The target is cytidine deaminase from Saccharomycetales: MPQLDLNNLQPPFSQDHRGLTDVEFETLKTKALEARNLSYSPYSNFKVGCSILLPDNTFIKGANVENASYGACICAERTTITHAVMLGHRSFKALAVSTELESIASPCGICRQVIREFADEKLTLPIFMFNKDGSKFVKMTLDDLLPLSFGPEQLQ

The starting design is a minibinder of 71 residues: GYRAEVRKEDGIYKIEVMKDDPYTYILYLEEPTLDELLDKAIKYAKEINFESEEDKQEAIDQVRKAVKENQ

A model of the two together, with the target as the first chain:
Amino acid sequence: MPQLDLNNLQPPFSQDHRGLTDVEFETLKTKALEARNLSYSPYSNFKVGCSILLPDNTFIKGANVENASYGACICAERTTITHAVMLGHRSFKALAVSTELESIASPCGICRQVIREFADEKLTLPIFMFNKDGSKFVKMTLDDLLPLSFGPEQLQ
Amino acid sequence: GYRAEVRKEDGIYKIEVMKDDPYTYILYLEEPTLDELLDKAIKYAKEINFESEEDKQEAIDQVRKAVKENQ
Repeated sequence: MPQLDLNNLQPPFSQDHRGLTDVEFETLKTKALEARNLSYSPYSNFKVGCSILLPDNTFIKGANVENASYGACICAERTTITHAVMLGHRSFKALAVSTELESIASPCGICRQVIREFADEKLTLPIFMFNKDGSKFVKMTLDDLLPLSFGPEQLQ
Repeated sequence: GYRAEVRKEDGIYKIEVMKDDPYTYILYLEEPTLDELLDKAIKYAKEINFESEEDKQEAIDQVRKAVKENQ
């Protein structure tokens, strides 16, 4: 498994805020951390929170929702994205996740594909991955996480 | 409309600014004193790209009100 040295990150791993103001970054972080409290995770006891900065400069948050049939579990990213879609949004300015691990964890492959559906044309959507208390994080773009990805443009 | 809420938890003052309908968040900040909280919240509210000056002023007014209510 790859081991990240947060004191010596190499591309594509970074910690730049990708144009977010300090307020936007801190709000995105805090809402992702808070969102873990919304989790329904009785089977794994592993809470994941997600936050999204929307094009209207507001934020939403969501968390994972587990199911006894594990294939029916919905990750934090998917609950939050579906909420954004119900609010009428079809694109995002930034997305963050936070888990209960002291180390960094990244979105699963299914969630990467779901994020891809709504990513910008150049796939530069910043995705921030925070540890439990937000003291550690890594930022990657959607394209970093899912290179040469299948998306809506290919069905035109 | 906008709402702001201030609370003190574990010796830290916290402010959250929300937008109603749909319910979404505008900003969240923590500071050790109400003076620092107010100053930082106002500074950040002025930096946020609101859709209108009227929205910005409403949010700022709510911040001032919420901090004053906790003095």

The site combines a strand of the target, running from N57 to K61, with a helical surface that carries V23, T27, T30, K31 and E34. The binder lays its third strand along this site, and the backbone of its Y25 hydrogen bonds to the backbone of target F59. On the same binder strand, T24 and I26 rest against target T58, while Y28 meets target T27 and T30. Around this center, binder E16 pairs with target K31, binder Y44 touches target V23, and binder P22 touches target L87.

All structures and effects on binding described here come from computation rather than experiment. Each round makes one mutation in the binder and compares the result with the parent sequence, meaning the best design up to that point.

## Round 1: N49M

Binder N49 lies in a loop and makes a backbone hydrogen bond with target N57. With methionine in its place, the design ranks lower, and the parent sequence is kept. The variant cannot be placed reliably on the target, so its contacts are unknown. Asparagine adopts turn conformations that suit most other residues less well, and the loop may depend on that ability.

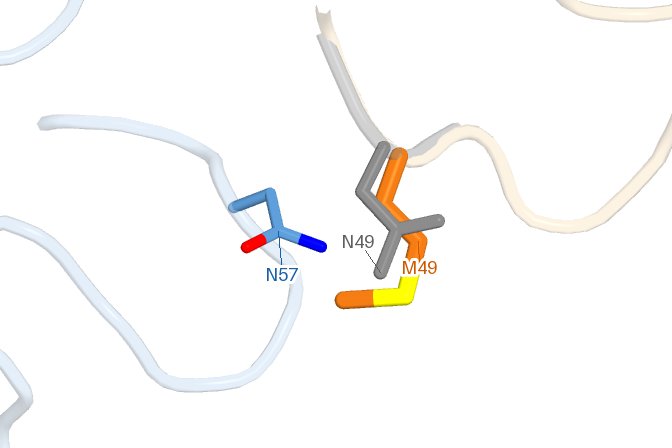
N49M near target N57, with the variant laid onto the parent's pose, the old side chain in gray, the new one in orange and the target in blue. Here and below, any dashes link polar atoms that lie close in one sampled model; only those that persist from model to model count as bonds in the text.

## Round 2: E16D

On the binder's second strand, E16 forms a salt bridge with target K31 and lies near the like charge of target E34. E16D shortens the side chain by one methylene group. Predicted affinity is higher, and the mutation enters the parent sequence.

D16 keeps the bridge to K31 and is still close to E34, but binder R7 now forms a salt bridge with E34. The shorter acid may let this cluster of charges settle so that both target residues have a partner.

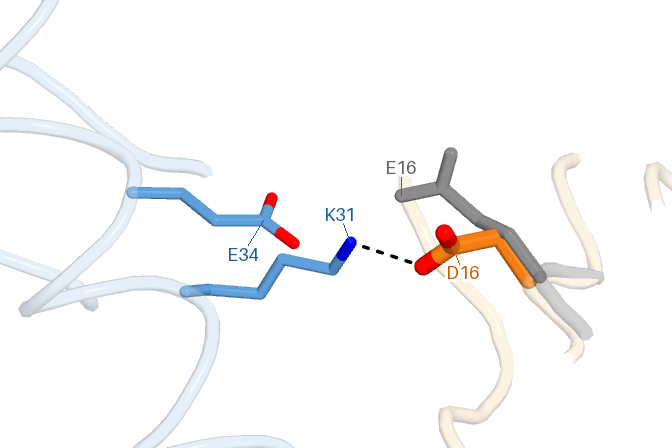
E16D beside target K31 and E34.

## Round 3: Y25I

In the parent sequence, binder Y25 packs against target K31, F59 and K61, hydrogen bonds to K61 and pairs its backbone with F59. Y25I exchanges the aromatic ring for a branched aliphatic group. The variant is far inferior by the score and is set aside.

No dependable model of the complex emerges. Isoleucine generally suits strands, so the likelier cause is the loss of tyrosine's broad ring and polar tip.

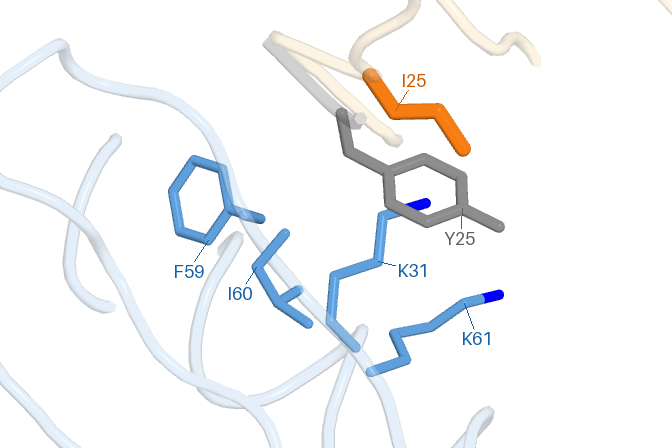
Y25I with target K31, F59, I60 and K61.

## Round 4: Y28F

Y28F removes the hydroxyl from a third-strand tyrosine that lies against target T27 and T30 and makes a backbone hydrogen bond with T27. The modelled interaction gets weaker, so tyrosine stays. Phenylalanine preserves both the packing and the hydrogen bond, and the contacts therefore do not explain the preference for the hydroxyl.

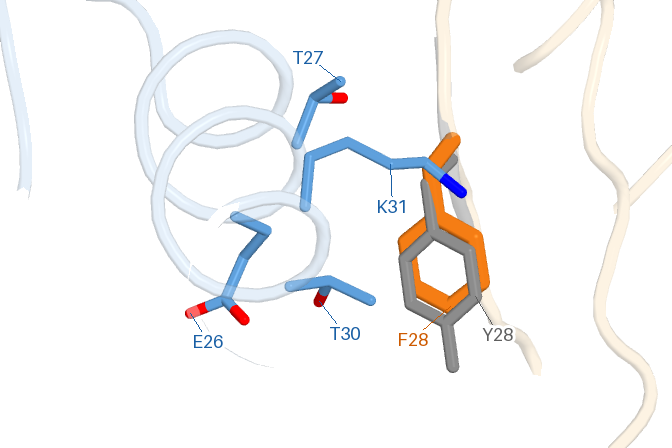
Y28F next to target E26, T27, T30 and K31.

## Round 5: Y25Q

Y25Q puts a flexible amide in place of the binder ring that contacts target K31, F59 and K61. This design ranks far below the parent sequence and is dropped. Its position on the target is uncertain. Glutamine can form hydrogen bonds, but that capacity apparently does not make up for a large, flat packing surface.

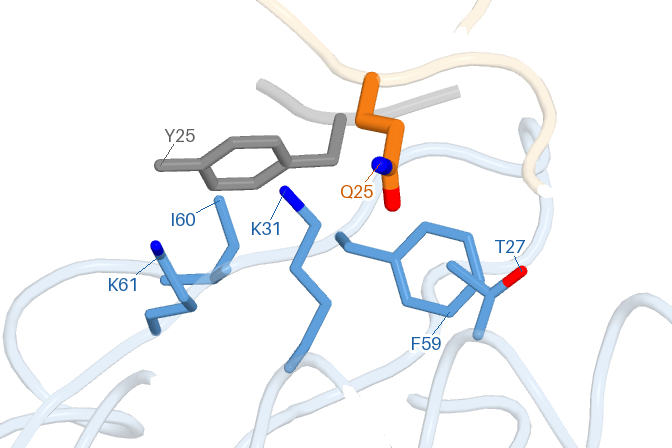
Y25Q among target T27, K31, F59, I60 and K61.

## Round 6: Y25A

Y25A trims the same side chain to a methyl group, removing the ring from between target K31, F59 and K61. Predicted affinity is much lower, and the parent sequence is unchanged. Again there is no trustworthy bound arrangement. Alanine has the same backbone groups as tyrosine, which suggests that strand pairing at this position needs support from the side chain.

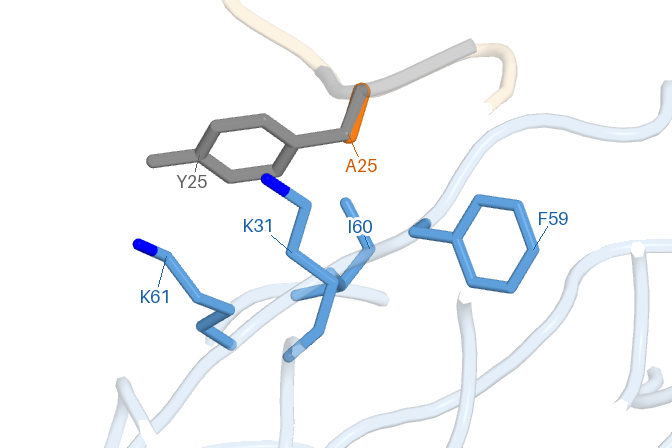
Y25A with target K31, F59, I60 and K61.

## Round 7: L29A

Binder L29, farther along the third strand, rests on target V23. When it is cut back to alanine, the design is superior by the score, and L29A is carried forward with E16D.

A29 has no persistent contact with the target, but its neighbor Y28 gains packing against target E26. Binder P22 leaves target L87, and like charges draw together, binder R7 near target K31 and binder E30 near target E26. These scattered changes suggest that removing the leucine lets the binder shift into a better overall fit, despite some local costs.

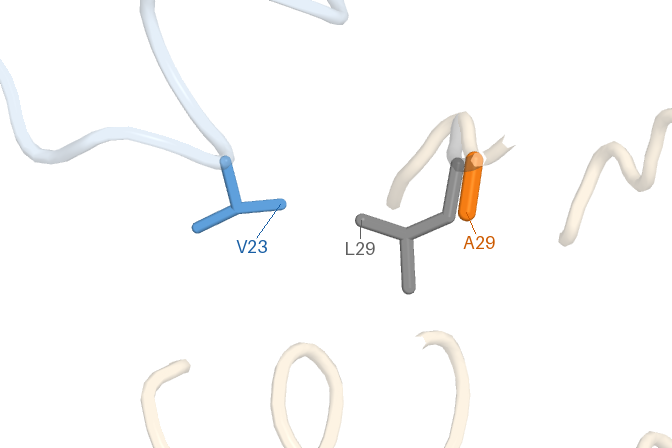
L29A beside target V23.

## Round 8: Y25Q

Y25Q is now made in the parent sequence that includes L29A, where Y25 still lies against target K31, F59 and K61 and hydrogen bonds to K61. The modelled interaction gets much weaker, and tyrosine is retained.

This time the contacts can be examined. Q25 keeps the backbone pairing with F59, packs against K31 and F59, and hydrogen bonds to K31, but it loses K61 altogether. Elsewhere, binder P22 returns to target L87 and binder R7 moves away from K31. The missing ring and its hold on K61 probably outweigh those gains.

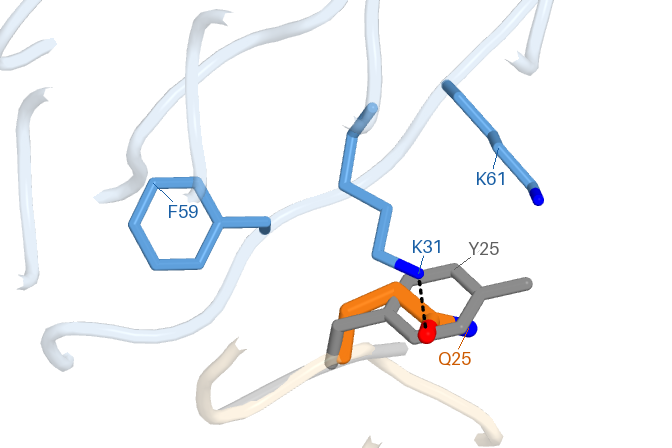
Y25Q with target K31, F59 and K61.

## Round 9: T24W

Binder T24 sits early in the third strand, against target T58. T24W replaces this small, branched residue with the bulkiest amino acid. The variant ranks far lower and is not kept. W24 touches target L87 instead of T58. The indole may be too large to lie beside the paired strands, and its new hydrophobic contact does not appear to compensate.

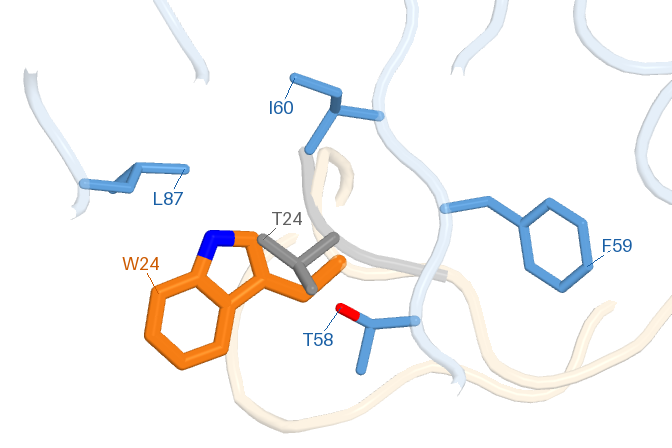
T24W near target T58, F59, I60 and L87.

## Round 10: Y44L

From the binder's first helix, Y44 reaches target D22 and V23. Y44L substitutes a shorter, nonaromatic side chain. By the score the result is far inferior, so the parent sequence stands.

L44 still touches V23 but no longer reaches D22. Binder Y28 also loses its packing against target E26, and binder E30 moves away from that residue. The tyrosine may thus help seat this whole side of the binder on the target's helical surface.

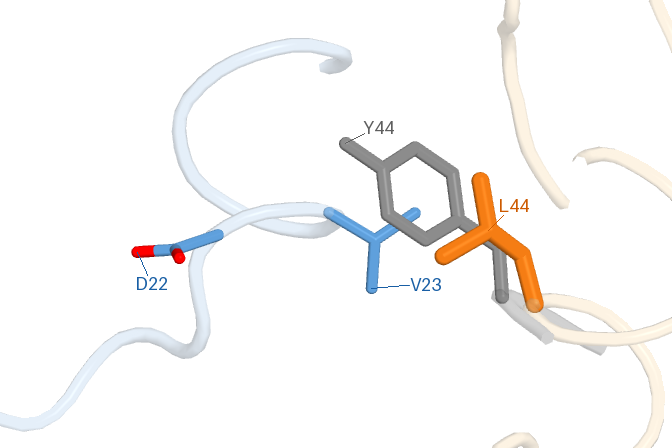
Y44L beside target D22 and V23.

## Round 11: Y23D

Binder Y23, in the loop before the third strand, only grazes target F59, I60, K61 and H83. Y23D makes it small and acidic. The modelled interaction gets stronger, and the mutation joins E16D and L29A in the parent sequence.

D23 makes no lasting contact with the target, while adjacent P22 regains its packing against target L87. Aspartate is common in turns and may help the loop present the proline, or the benefit may come from removing a bulky ring that has little to rest on.

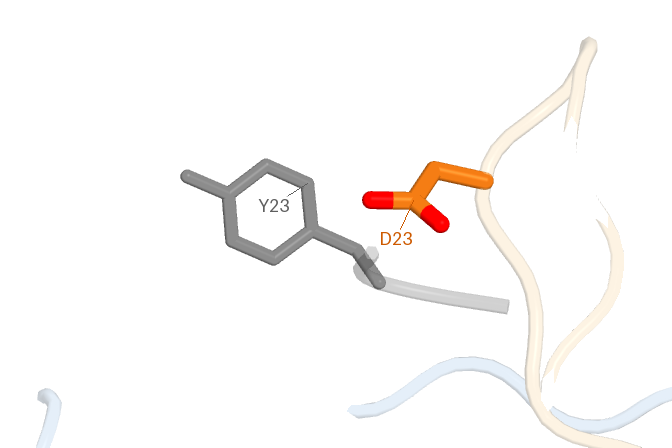
Y23D, with the old binder laid onto the new pose and no target residue close enough to be drawn.

## Round 12: D16G

D16G removes the binder side chain that bridges to target K31 and sits near target E34. Predicted affinity is far lower, and D16 stays. The model finds no convincing placement for this variant. Loss of the salt bridge is a plausible cause, and the flexibility of glycine could also unsettle the second strand.

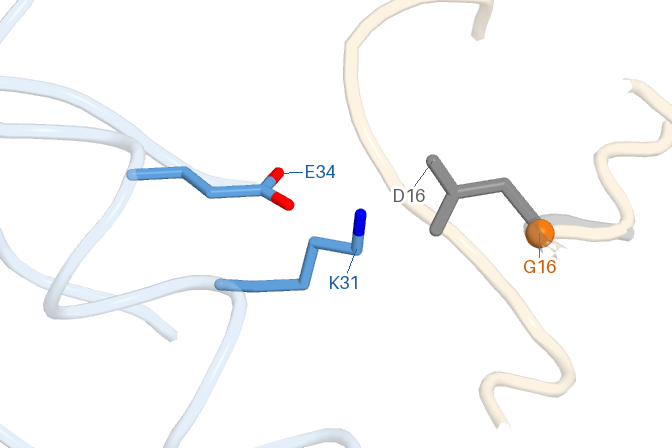
D16G near target K31 and E34, with the variant laid onto the parent's pose.

## Round 13: Y25V

Y25V places a short, branched side chain where the binder's tyrosine meets target K31, F59 and K61. The design ranks lower than the parent sequence and is left behind.

V25 maintains the backbone pairing and the packing against K31 and F59, and binder Y28 now also touches K31. As with glutamine, however, the contacts with K61 disappear, which again points to the value of tyrosine's reach. The penalty is smaller than for the earlier substitutions here, but the parent sequences differ, so the gap cannot be assigned to valine alone.

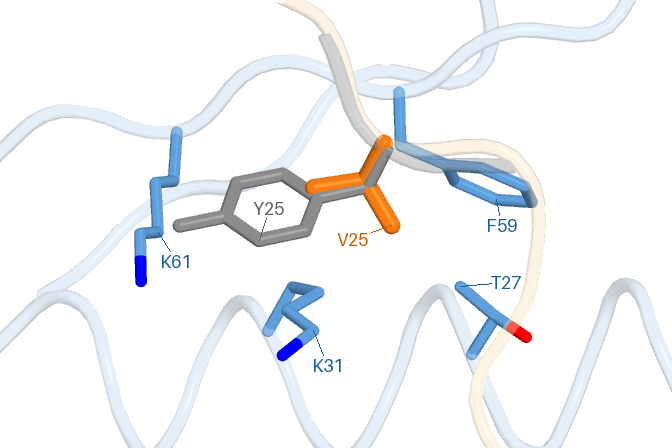
Y25V with target T27, K31, F59 and K61.

## Round 14: D16S

D16S replaces the binder's acidic partner for target K31 with a small, neutral, polar residue. The variant is far inferior by the score and is discarded. It too lacks a reliable bound structure. Serine is less flexible than glycine yet also carries a large penalty, so the missing negative charge is the simplest explanation for both results.

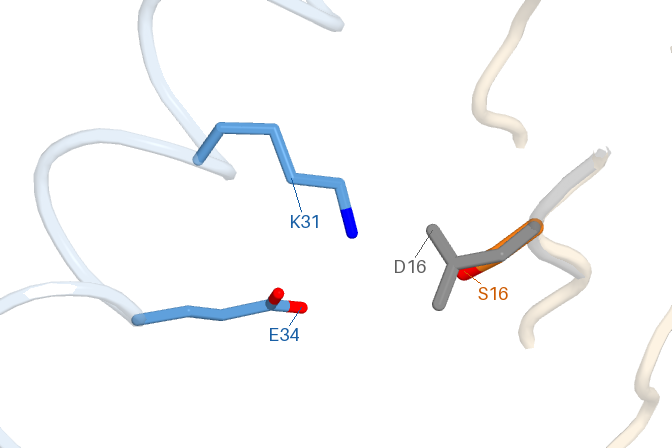
D16S near target K31 and E34, with the variant laid onto the parent's pose.

## Round 15: E31A

Binder E31 lies late in the third strand and has no steady partner on the target. After E31A, the ranking is essentially unchanged, and the parent sequence is kept. Alanine makes no lasting contact either, consistent with a position that contributes little to the interface.

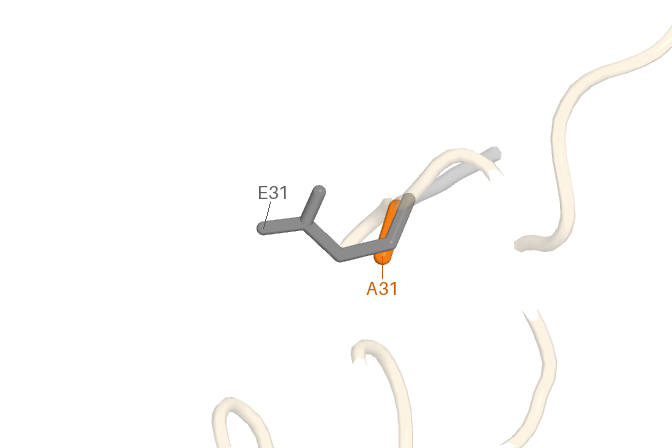
E31A, with no target residue close enough to be drawn.

## Round 16: L27P

Binder L27 lies in the middle of the third strand and only brushes target V23 and T27. With proline there, the modelled interaction gets much weaker, so leucine remains.

The complex can no longer be predicted with confidence. Proline lacks an amide hydrogen and restricts the backbone, so it probably distorts the strand that presents Y25 and Y28. A residue can matter to an interface while making little contact itself.

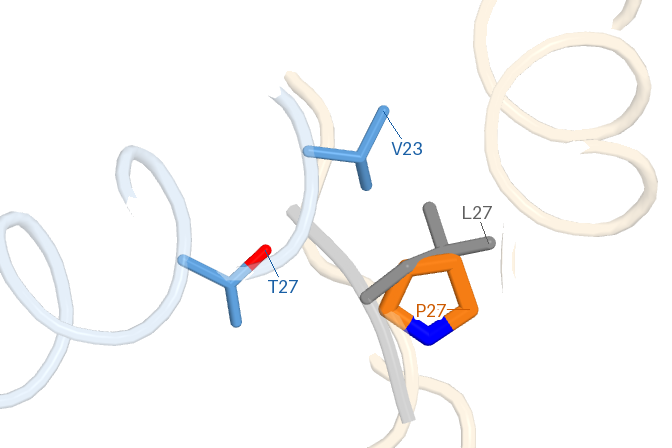
L27P beside target V23 and T27.

## Round 17: Q57E

Q57E adds a negative charge to the binder's second helix, at a position with no regular target contact. Predicted affinity stays about the same, and the mutation is not adopted. E57 also has no stable partner on the target, and its similar size presumably leaves the helix undisturbed.

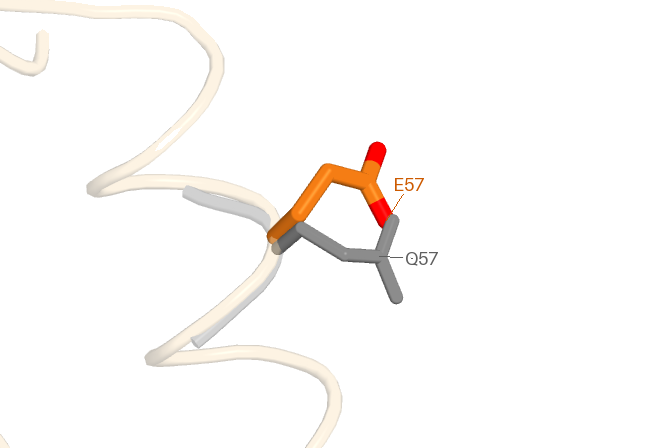
Q57E, with no target residue near enough to be shown.

## Round 18: R7H

On the binder's first strand, R7 forms a salt bridge with target E34. R7H introduces a shorter, mostly neutral side chain. The variant ranks about level with the parent sequence, which is retained.

H7 has no sustained target contact, so the bridge seems dispensable, as solvent-exposed ion pairs often are. This also cautions against crediting the gain from E16D to that bridge alone.

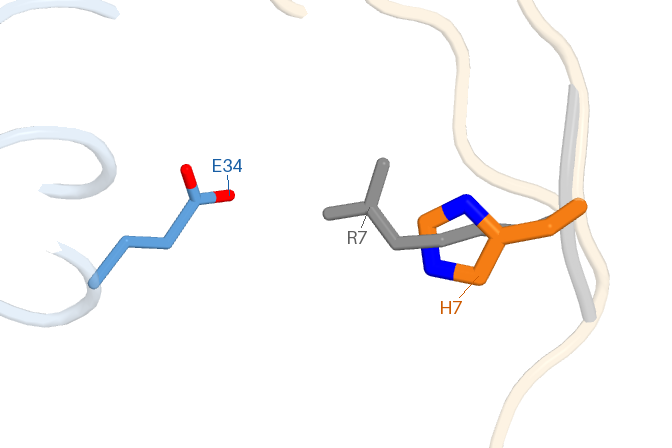
R7H beside target E34.

## The final design and what the target wants

The best design carries E16D, Y23D and L29A. It ranks far higher than the starting design, and its interface is predicted with confidence.

Its sequence is: GYRAEVRKEDGIYKIDVMKDDPDTYILYAEEPTLDELLDKAIKYAKEINFESEEDKQEAIDQVRKAVKENQ

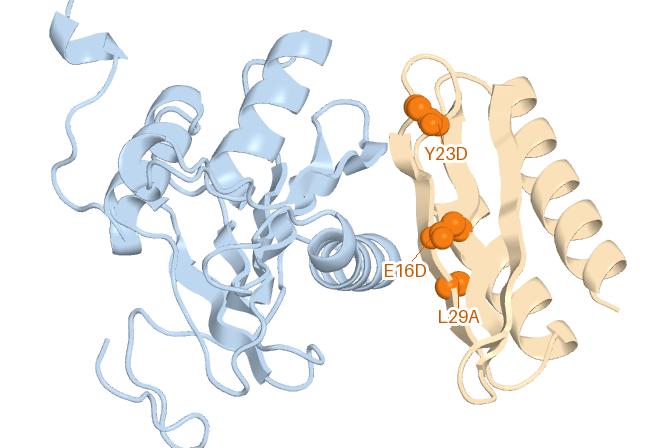
The whole final complex, with the target in pale blue, the binder in pale orange and the side chains that differ from the start as orange spheres.

The predictions favor a binder that pairs an intact strand with target F59 and supports it with tyrosines. Binder Y25 spans target K31, F59 and K61, and it outranks isoleucine, valine, glutamine and alanine. Binder Y28 covers target E26, T27 and T30 and is preferred even to phenylalanine. Binder Y44, preferred to leucine, lies against target D22 and V23 and hydrogen bonds to E26 in the final model. Nearby, binder K40 bridges to target E26 and binder I48 touches target V23, although neither is tested by mutation.

The predictions also favor an acid at binder position 16 to meet target K31, with aspartate ahead of glutamate. At the margins, smaller residues fare better: aspartate over tyrosine at 23, threonine over tryptophan at 24, and alanine over leucine at 29. Binder positions 7, 31 and 57 tolerate the substitutions tried. For high predicted affinity, the changes to avoid are neutralizing position 16, replacing the tyrosines at 25, 28 or 44, crowding position 24, putting proline at 27, and exchanging the loop asparagine at 49 for methionine.